# Editing a nanobody against a peptidyl-prolyl isomerase

The target is a eukaryotic peptidyl-prolyl cis-trans isomerase.

Target sequence: MFGPTATASHVLVKDRARAEALKAEIEADVAGGAPLRAKFARVAEQHSTCPSAKKGGELGAFKPGQMVKEFDAVVFSGEIGAVLGPVDTQFGSHLILVTDREEAKK

Starting nanobody, numbered sequentially along the chain: QVQLQESGGGLVQAGGSLRLSCAASGRTFSIYIMGWFRQAPGKEREFVTAISRSGGTTNYADSVKGRFTISRDNAKNTAYLQMNSLKPEDTAVYYCAGIESKNTDDFVGRPYWGQGTQVTVSS

Co-folded model of the target and the binder:
């Protein structure tokens, strides 16, 4: 039996206050009509400290257990198409956008 | 697991340069994303720079961009931080970090930390 998979992007910044400010910026622009995925990707390109910043924060597809526990929990339970987080890890604070999630194949 | 040991820290005058090394043992170095973090007195540890497993992608904190260069030599199991144009605000303990990653070069996996090396920049 194959387990579930998720496809997500993220933004990693130095602390929670920075992440909260970026989340508010994204949500305000989306409320004003900006496309969520494009705005999230731009924020990742401009602010994320991870290598994926250069590709809009894209992490690709992964299974439960491949990421740190706090990140994993949010990705596999969170609302698809919403800005999730901030999620704190040892490297800072993450915003997460889940773009797809497939349940386990039966 | 991987063991990491930093070296190359010390006292340097402002405007000077230092090269830090991070030697890895215990596990294959090439499976790790490598990063450098620092902690100044009275501050929280902060991100400085990271380099992907192959060395093809780098990222730098704004405060060090243009002055610091991360590199790695997978054949020697070593990552490096070349620090140029040092400022007193760069004074900190510098930590090497290794992150095992399977599907991505991002900082989303469990970190393995080195012991740290002191860098002191005098005016």
């Amino acid at each position: 039996m194959f387990g579930p998979t998720a496809t997500a992007s993220h933004v990693l910044v130095k602390d929670r206050a920075r992440a909260e400010a970026l989340k508010a910026e994204i949500e305000a622009d989306v409320a004003g009509g900006a496309p969520l995925r494009a705005k999230f990707a731009r924020v990742a390109e401009q602010h994320s400290t991870c290598p994926s910043a250069k590709k809009g924060g894209e992490l690709g597809a992964f299974k439960p257990g491949q990421m740190v526990k706090e990140f994993d929990a949010v990705v596999f339970s969170g609302e698809i198409g919403a800005v999730l987080g901030p999620v704190d890890t040892q490297f800072g604070s993450h915003l997460i956008l889940v773009t797809d999630r497939e349940e386990a194949k039966k | 697991q991987v063991q990491l040991q930093e070296s190359g820290g010390g006292l340097v005058q402002a405007g000077g340069s230092l090269r830090l090394s991070c030697a890895a043992s215990g596990r294959t170095f090439s499976i790790y994303i490598m990063g450098w973090f620092r902690q100044a007195p009275g501050k929280e540890r902060e991100f400085v720079t990271a380099i992907s497993r192959s060395g093809g992608t780098t990222n730098y904190a704004d405060s060090v961009k243009g002055r610091f260069t991360i590199s790695r030599d997978n054949a020697k199991n070593t990552a490096y931080l070349q620090m140029n144009s040092l400022k007193p605000e760069d004074t900190a303990v510098y930590y090497c970090a290794g992150i095992e990653s399977k599907n991505t070069d991002d900082f989303v996996g469990r970190p393995y930390w080195g012991q740290g090396t002191q860098v002191t920049v005098s005016s």

Every structure here is a computed model, and every binding outcome is a prediction rather than a measurement.

## Design 1: V108F and P111Y

Both edits put aromatic rings into the binder's CDR3 loop. V108 rests against the target's M67 and F71 and shares a backbone hydrogen bond with its V68, while P111 touches target Q90.

The predicted consequence of this pair is that binding worsens greatly. The model finds no convincing placement for the variant. Crowding is a plausible cause, though either ring could be responsible. The starting nanobody remains the incumbent, the best design so far and the base for the next edits.

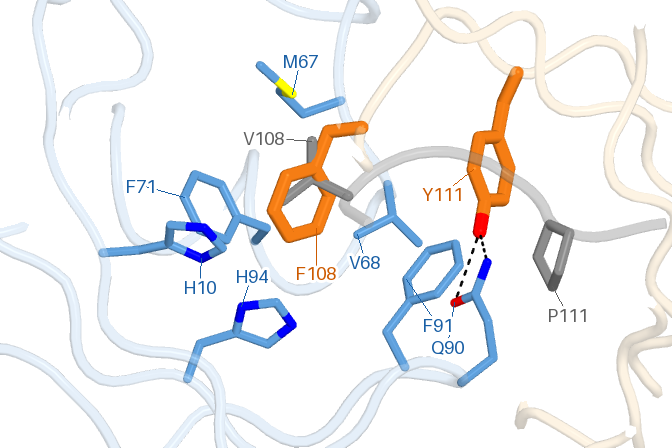
V108F and P111Y near target M67, V68, F71 and Q90, with old side chains in gray, new ones in orange and target residues in blue. Throughout, dashed lines are the polar contacts of just the one model drawn; the text counts only contacts that most of the models share.

## Design 2: N59G and D106E

The binder's N59, in CDR2, touches target T49 and hydrogen-bonds to its backbone. D106, in CDR3, hydrogen-bonds to the target's H10 and S52 and nestles against its C50 and L59.

Against the target, these edits make for a much worse predicted binder, so the incumbent stays. No reliable complex emerges. Glutamate may overshoot aspartate's partners, but losing the side chain at binder position 59 could also matter.

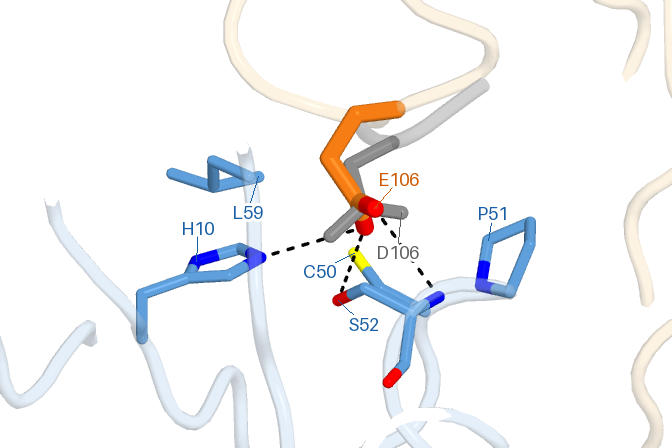
D106E beside target H10, C50, S52 and L59.

## Design 3: N59T and N103L

The binder's N59, hydrogen-bonded to target T49, now becomes threonine. In CDR3, leucine replaces N103, which only grazes the target's L59, A61, F62 and Q66.

The model suggests that these edits leave affinity higher than before, and both enter the incumbent. T59 still touches target T49 but gives up the hydrogen bond, while L103 settles against target F62. That new hydrophobic contact may explain the gain, although neither edit is tested alone.

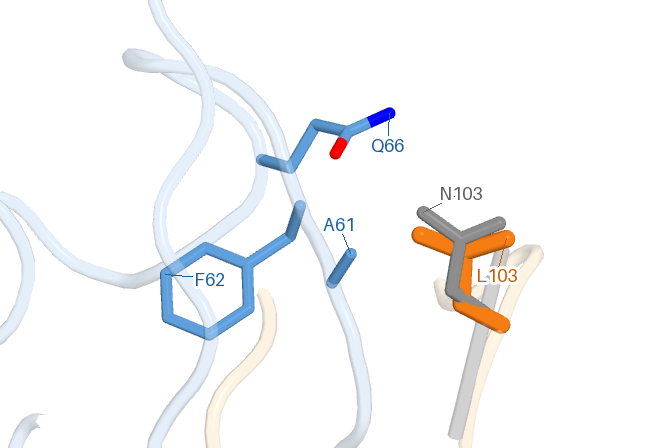
N103L near target A61, F62 and Q66.

## Design 4: F107W and P111M

In the incumbent's CDR3, F107 sits among the target's L12, C50, P51 and F91, and P111 now leans on that same F91.

Binding-wise, the variant is predicted to be severely impaired, and it is dropped. W107 keeps the old contacts except P51, and M111 still reaches F91. Nearby, the binder's framework residue W113 loses a hydrogen bond to target Q90. The bulkier side chains may be nudging the loop out of position.

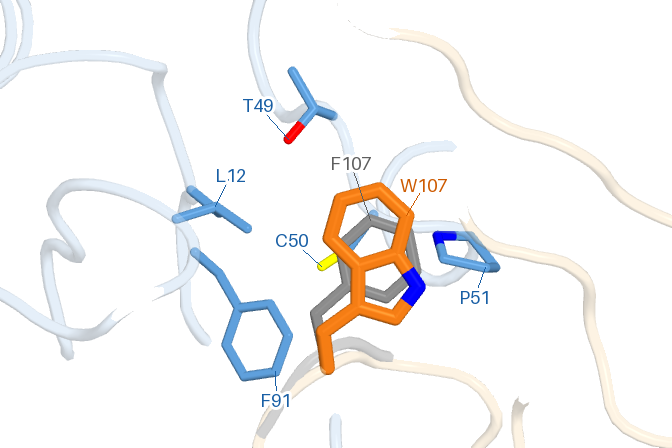
F107W among target L12, C50, P51 and F91.

## Design 5: D106E and F107Y

One edit lengthens the binder's D106, the hydrogen-bond partner of target H10 and S52. The other adds a hydroxyl to F107, which lies against target L12, C50, P51 and F91.

What this pair produces in the model is far weaker binding, with no dependable pose, so the incumbent stands. Both designs containing D106E fare badly, which casts suspicion on the longer acid, but a hydroxyl in nonpolar surroundings could be costly too.

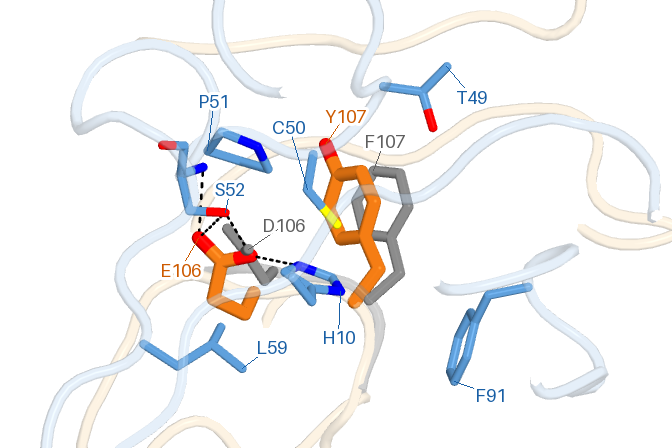
D106E and F107Y with target H10, C50, S52 and F91.

## Design 6: T59P and D106S

Proline replaces the binder's T59, which touches target T49. Serine replaces D106, the acid bonded to target H10 and S52.

The computed consequence is that binding worsens sharply, and neither edit is kept. P59 still meets target T49, and binder T57 gains a contact with target K54. S106, however, loses the hydrogen bonds and merely brushes the target's C50, L59 and M67. That loss is the likelier cause, though proline may also strain CDR2.

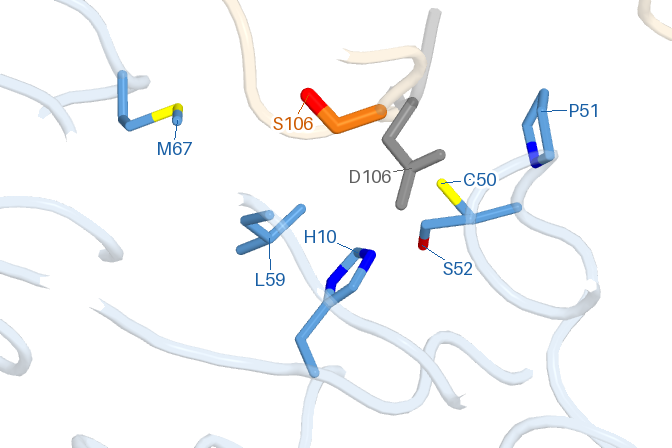
D106S near target H10, C50, S52, L59 and M67.

## Design 7: D105A

This edit removes the negative charge from D105, a CDR3 residue lying against target P51.

Against the target, D105A is expected to make for a far worse binder, and the incumbent is unchanged. Alanine still touches P51, so the contacts do not explain the drop. The acid may support the loop's shape or contribute longer-range electrostatic attraction.

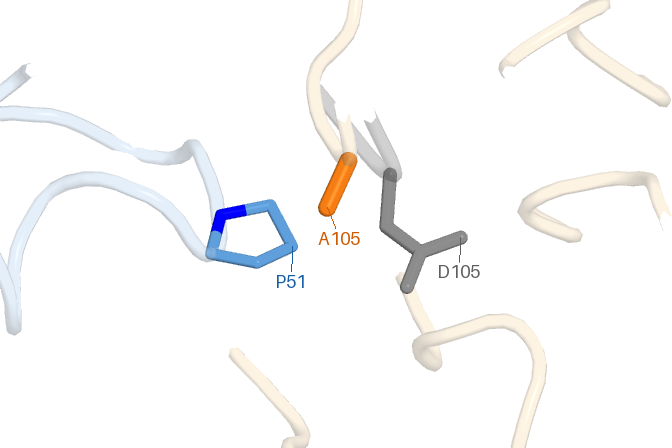
D105A beside target P51.

## Design 8: F29S

A small polar serine replaces F29, a CDR1 residue with no consistent contact with the target.

The model suggests that F29S leaves affinity far lower than before, so phenylalanine stays. Serine makes no lasting contact either, although binder W113 picks up one with target F91. The interface offers no clear explanation. This phenylalanine often tucks into a nanobody's own core, so it may help support the binding loops.

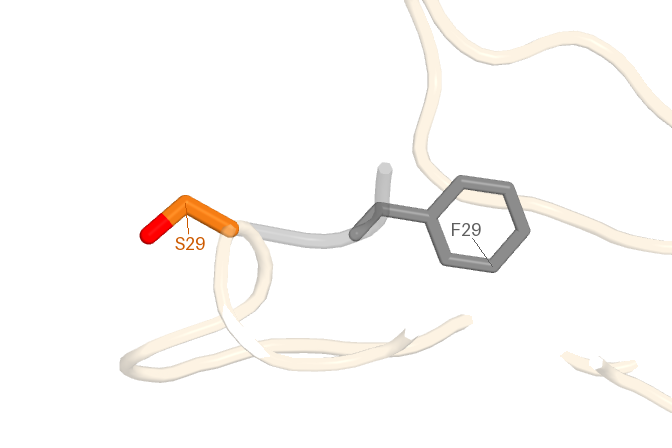
F29S with the old binder laid onto the new pose, and no target residue close enough to draw.

## Design 9: T59L and F107E

Leucine replaces the binder's T59, next to target T49. Glutamate replaces F107, whose ring meets target L12, C50, P51 and F91.

In predicted binding, this variant is heavily impaired and is set aside. The model cannot place it with confidence. Burying a charge among nonpolar side chains is usually expensive, making F107E the stronger suspect, though T59L is not cleared.

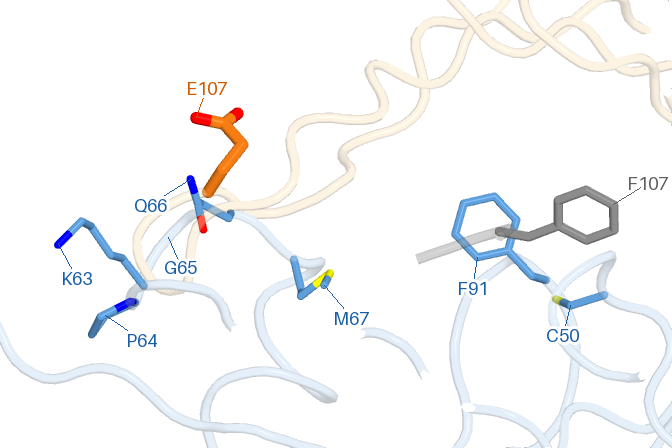
F107E with the variant laid onto the earlier design's pose, near target C50, Q66, M67 and F91.

## Design 10: G109F

This edit adds a large ring at G109 in CDR3, which only skims the target's Q66, V68 and F91.

What G109F produces is much weaker predicted binding, and the incumbent holds. No well-defined complex remains to inspect. Light contact need not mean spare room: the ring may clash, or the loop may need backbone angles that glycine adopts most easily.

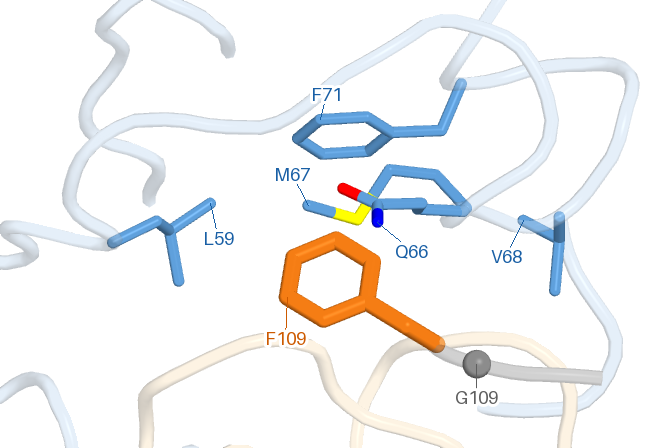
G109F near target Q66, M67, V68 and F71.

## Design 11: D106Y

The binder's D106 changes alone this time, with tyrosine replacing the acid that bonds to target H10 and S52.

The modelled consequence is that binding worsens drastically, with no trustworthy pose, and the edit is discarded. Together with the glutamate and serine designs, this suggests that the site needs both the short reach and the carboxylate of aspartate.

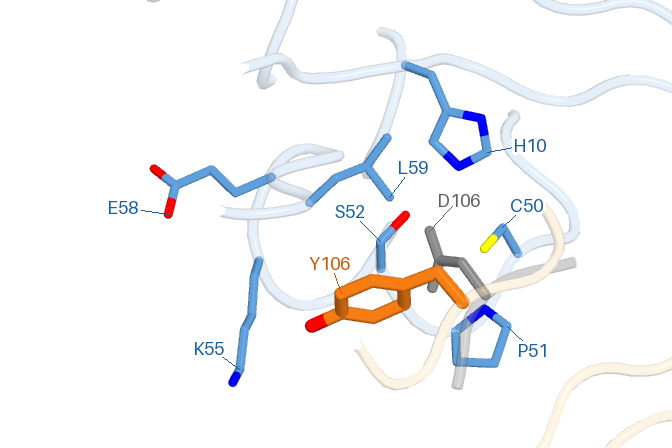
D106Y among target H10, C50, S52, K55 and L59.

## Design 12: I99V and V108K

In CDR3, one edit trims I99, which touches target F91. The other puts lysine in place of V108, which sits against target M67 and F71.

Against the target, the pair makes for a much poorer binder in the model and is not carried forward. Its placement is uncertain. A long, charged lysine probably suits this hydrophobic patch badly, though shortening I99 may contribute.

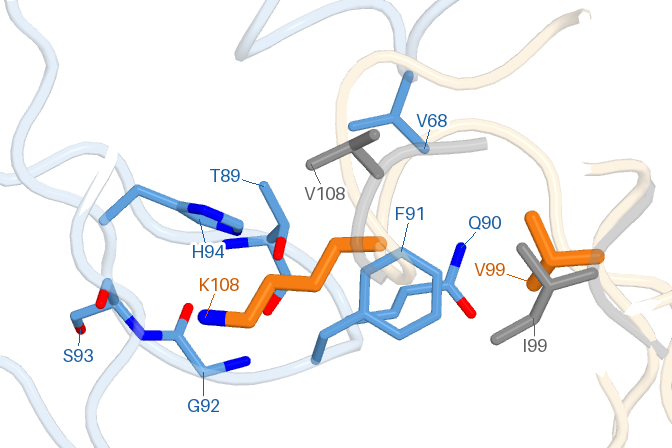
V108K and I99V with the variant laid onto the earlier design's pose, near target V68, Q90, F91 and H94.

## Design 13: I33V and D105E

I33, in CDR1, has no persistent target contact and is shortened to valine. The binder's D105, against target P51, grows longer while keeping its charge.

The model suggests that these edits leave affinity higher, making this design the incumbent. V33 still makes no regular contact, and E105 only grazes P51, so the contacts do not account for the gain. Set beside D105A, the result hints that charge matters more here than touching P51, but the improvement could come from either edit.

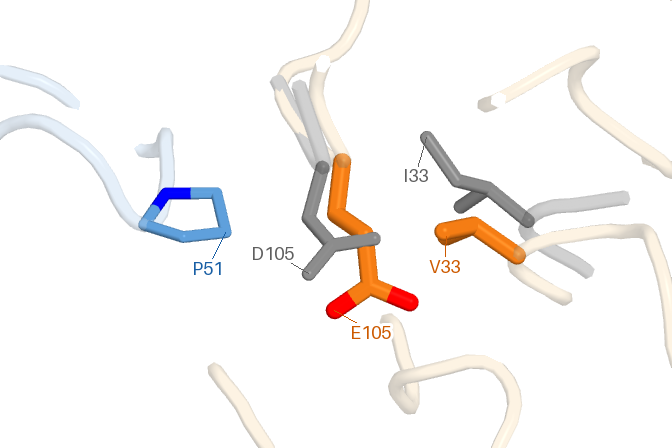
D105E and I33V, with target P51.

## Design 14: L103T and R110Y

In the incumbent's CDR3, L103 now rests on target Q66, and R110 lightly brushes target V68. The edits make the first smaller and more polar, and the second aromatic and neutral.

Binding-wise, the variant is predicted to be badly impaired, and the incumbent remains. The model settles on no reliable arrangement. Lost hydrophobic surface or a lost charge could each unsettle the loop, and this design cannot separate them.

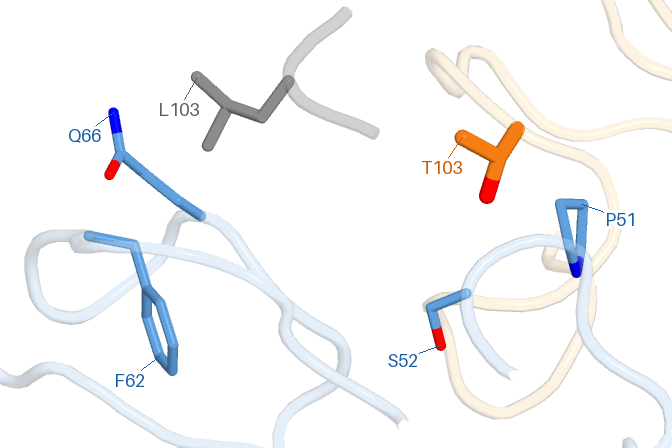
L103T with the variant laid onto the earlier design's pose, near target P51, S52, F62 and Q66.

## Design 15: F107L

Leucine replaces the binder's F107, which in the incumbent contacts target L12, C50 and F91.

What F107L produces is tighter predicted binding, and it joins the incumbent. L107 touches the same target residues, so an aromatic ring appears unnecessary. A smaller hydrophobic side chain may fit more comfortably, consistent with the poor showing of designs carrying tryptophan, tyrosine or glutamate here.

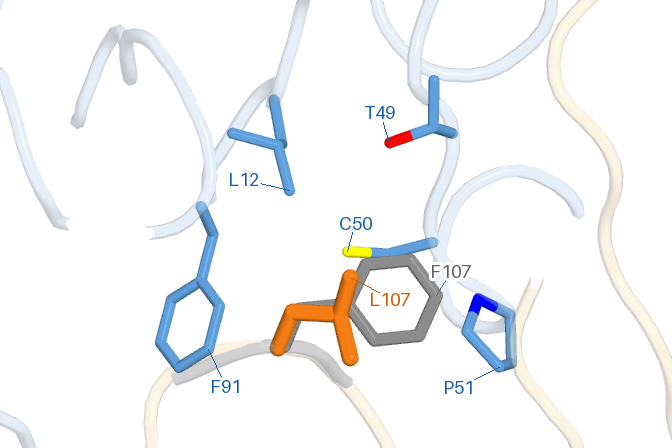
F107L among target L12, C50 and F91.

## Design 16: T59S and L103V

Both edits shrink binder side chains. T59 by now has only a glancing contact with target T49, while L103 lies against target Q66.

The predicted consequence is that binding holds about level, so the incumbent is retained. S59 and V103 keep much the same contacts, while binder F47 gains one with target T49 and binder T104 one with target M67. Both positions seem to tolerate a smaller residue of similar chemistry, though opposing effects could be cancelling.

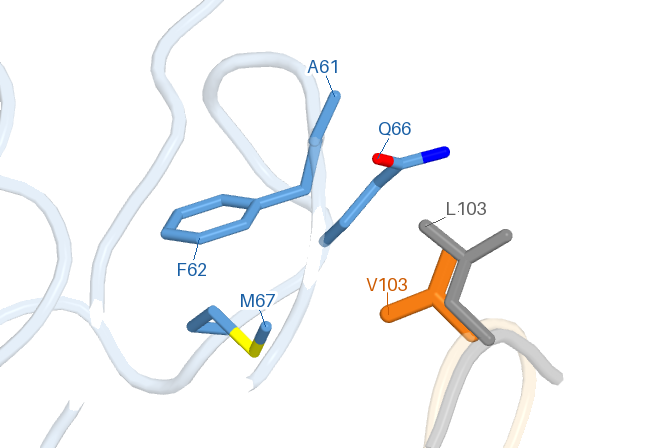
L103V near target F62, Q66 and M67.

## What this target wants from a binder

The best overall is design 15, which carries I33V, N59T, N103L, D105E and F107L and is predicted to bind far better than the starting nanobody.

Final sequence: QVQLQESGGGLVQAGGSLRLSCAASGRTFSIYVMGWFRQAPGKEREFVTAISRSGGTTTYADSVKGRFTISRDNAKNTAYLQMNSLKPEDTAVYYCAGIESKLTEDLVGRPYWGQGTQVTVSS

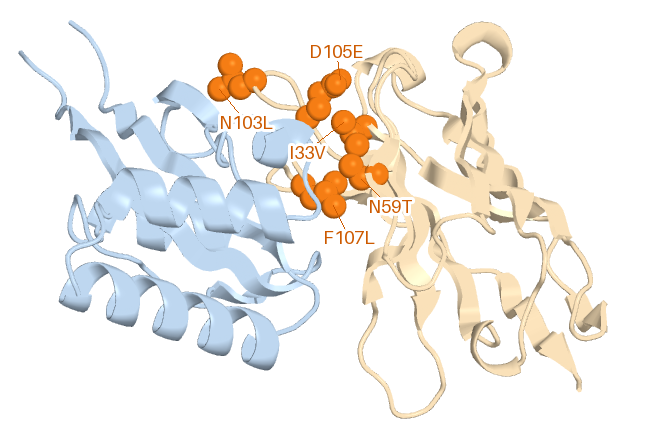
The whole final complex, with the target in pale blue, the binder in pale orange and side chains that differ from the start as orange spheres.

CDR3 carries most of this confidently modelled interface. The predictions favor aspartate at binder position 106, hydrogen-bonded to target H10 and S52, followed by modest hydrophobic side chains. Leucine suits 107, against target L12, C50 and F91. Valine suits 108, against target M67 and F71, with its backbone bonded to target V68. Around this core, the binder's F37, I99 and P111 gather on target F91, T104 meets target L59, and W113 hydrogen-bonds to target Q90.

The predictions also favor an acid at binder position 105, keeping G109 and F29 and, more tentatively, an aliphatic residue at 103. Single edits argue against tyrosine at 106, alanine at 105, phenylalanine at 109 and serine at 29. Paired edits suggest avoiding extra bulk or charge at 107 and 108, where compact, nonpolar side chains fare best in the models.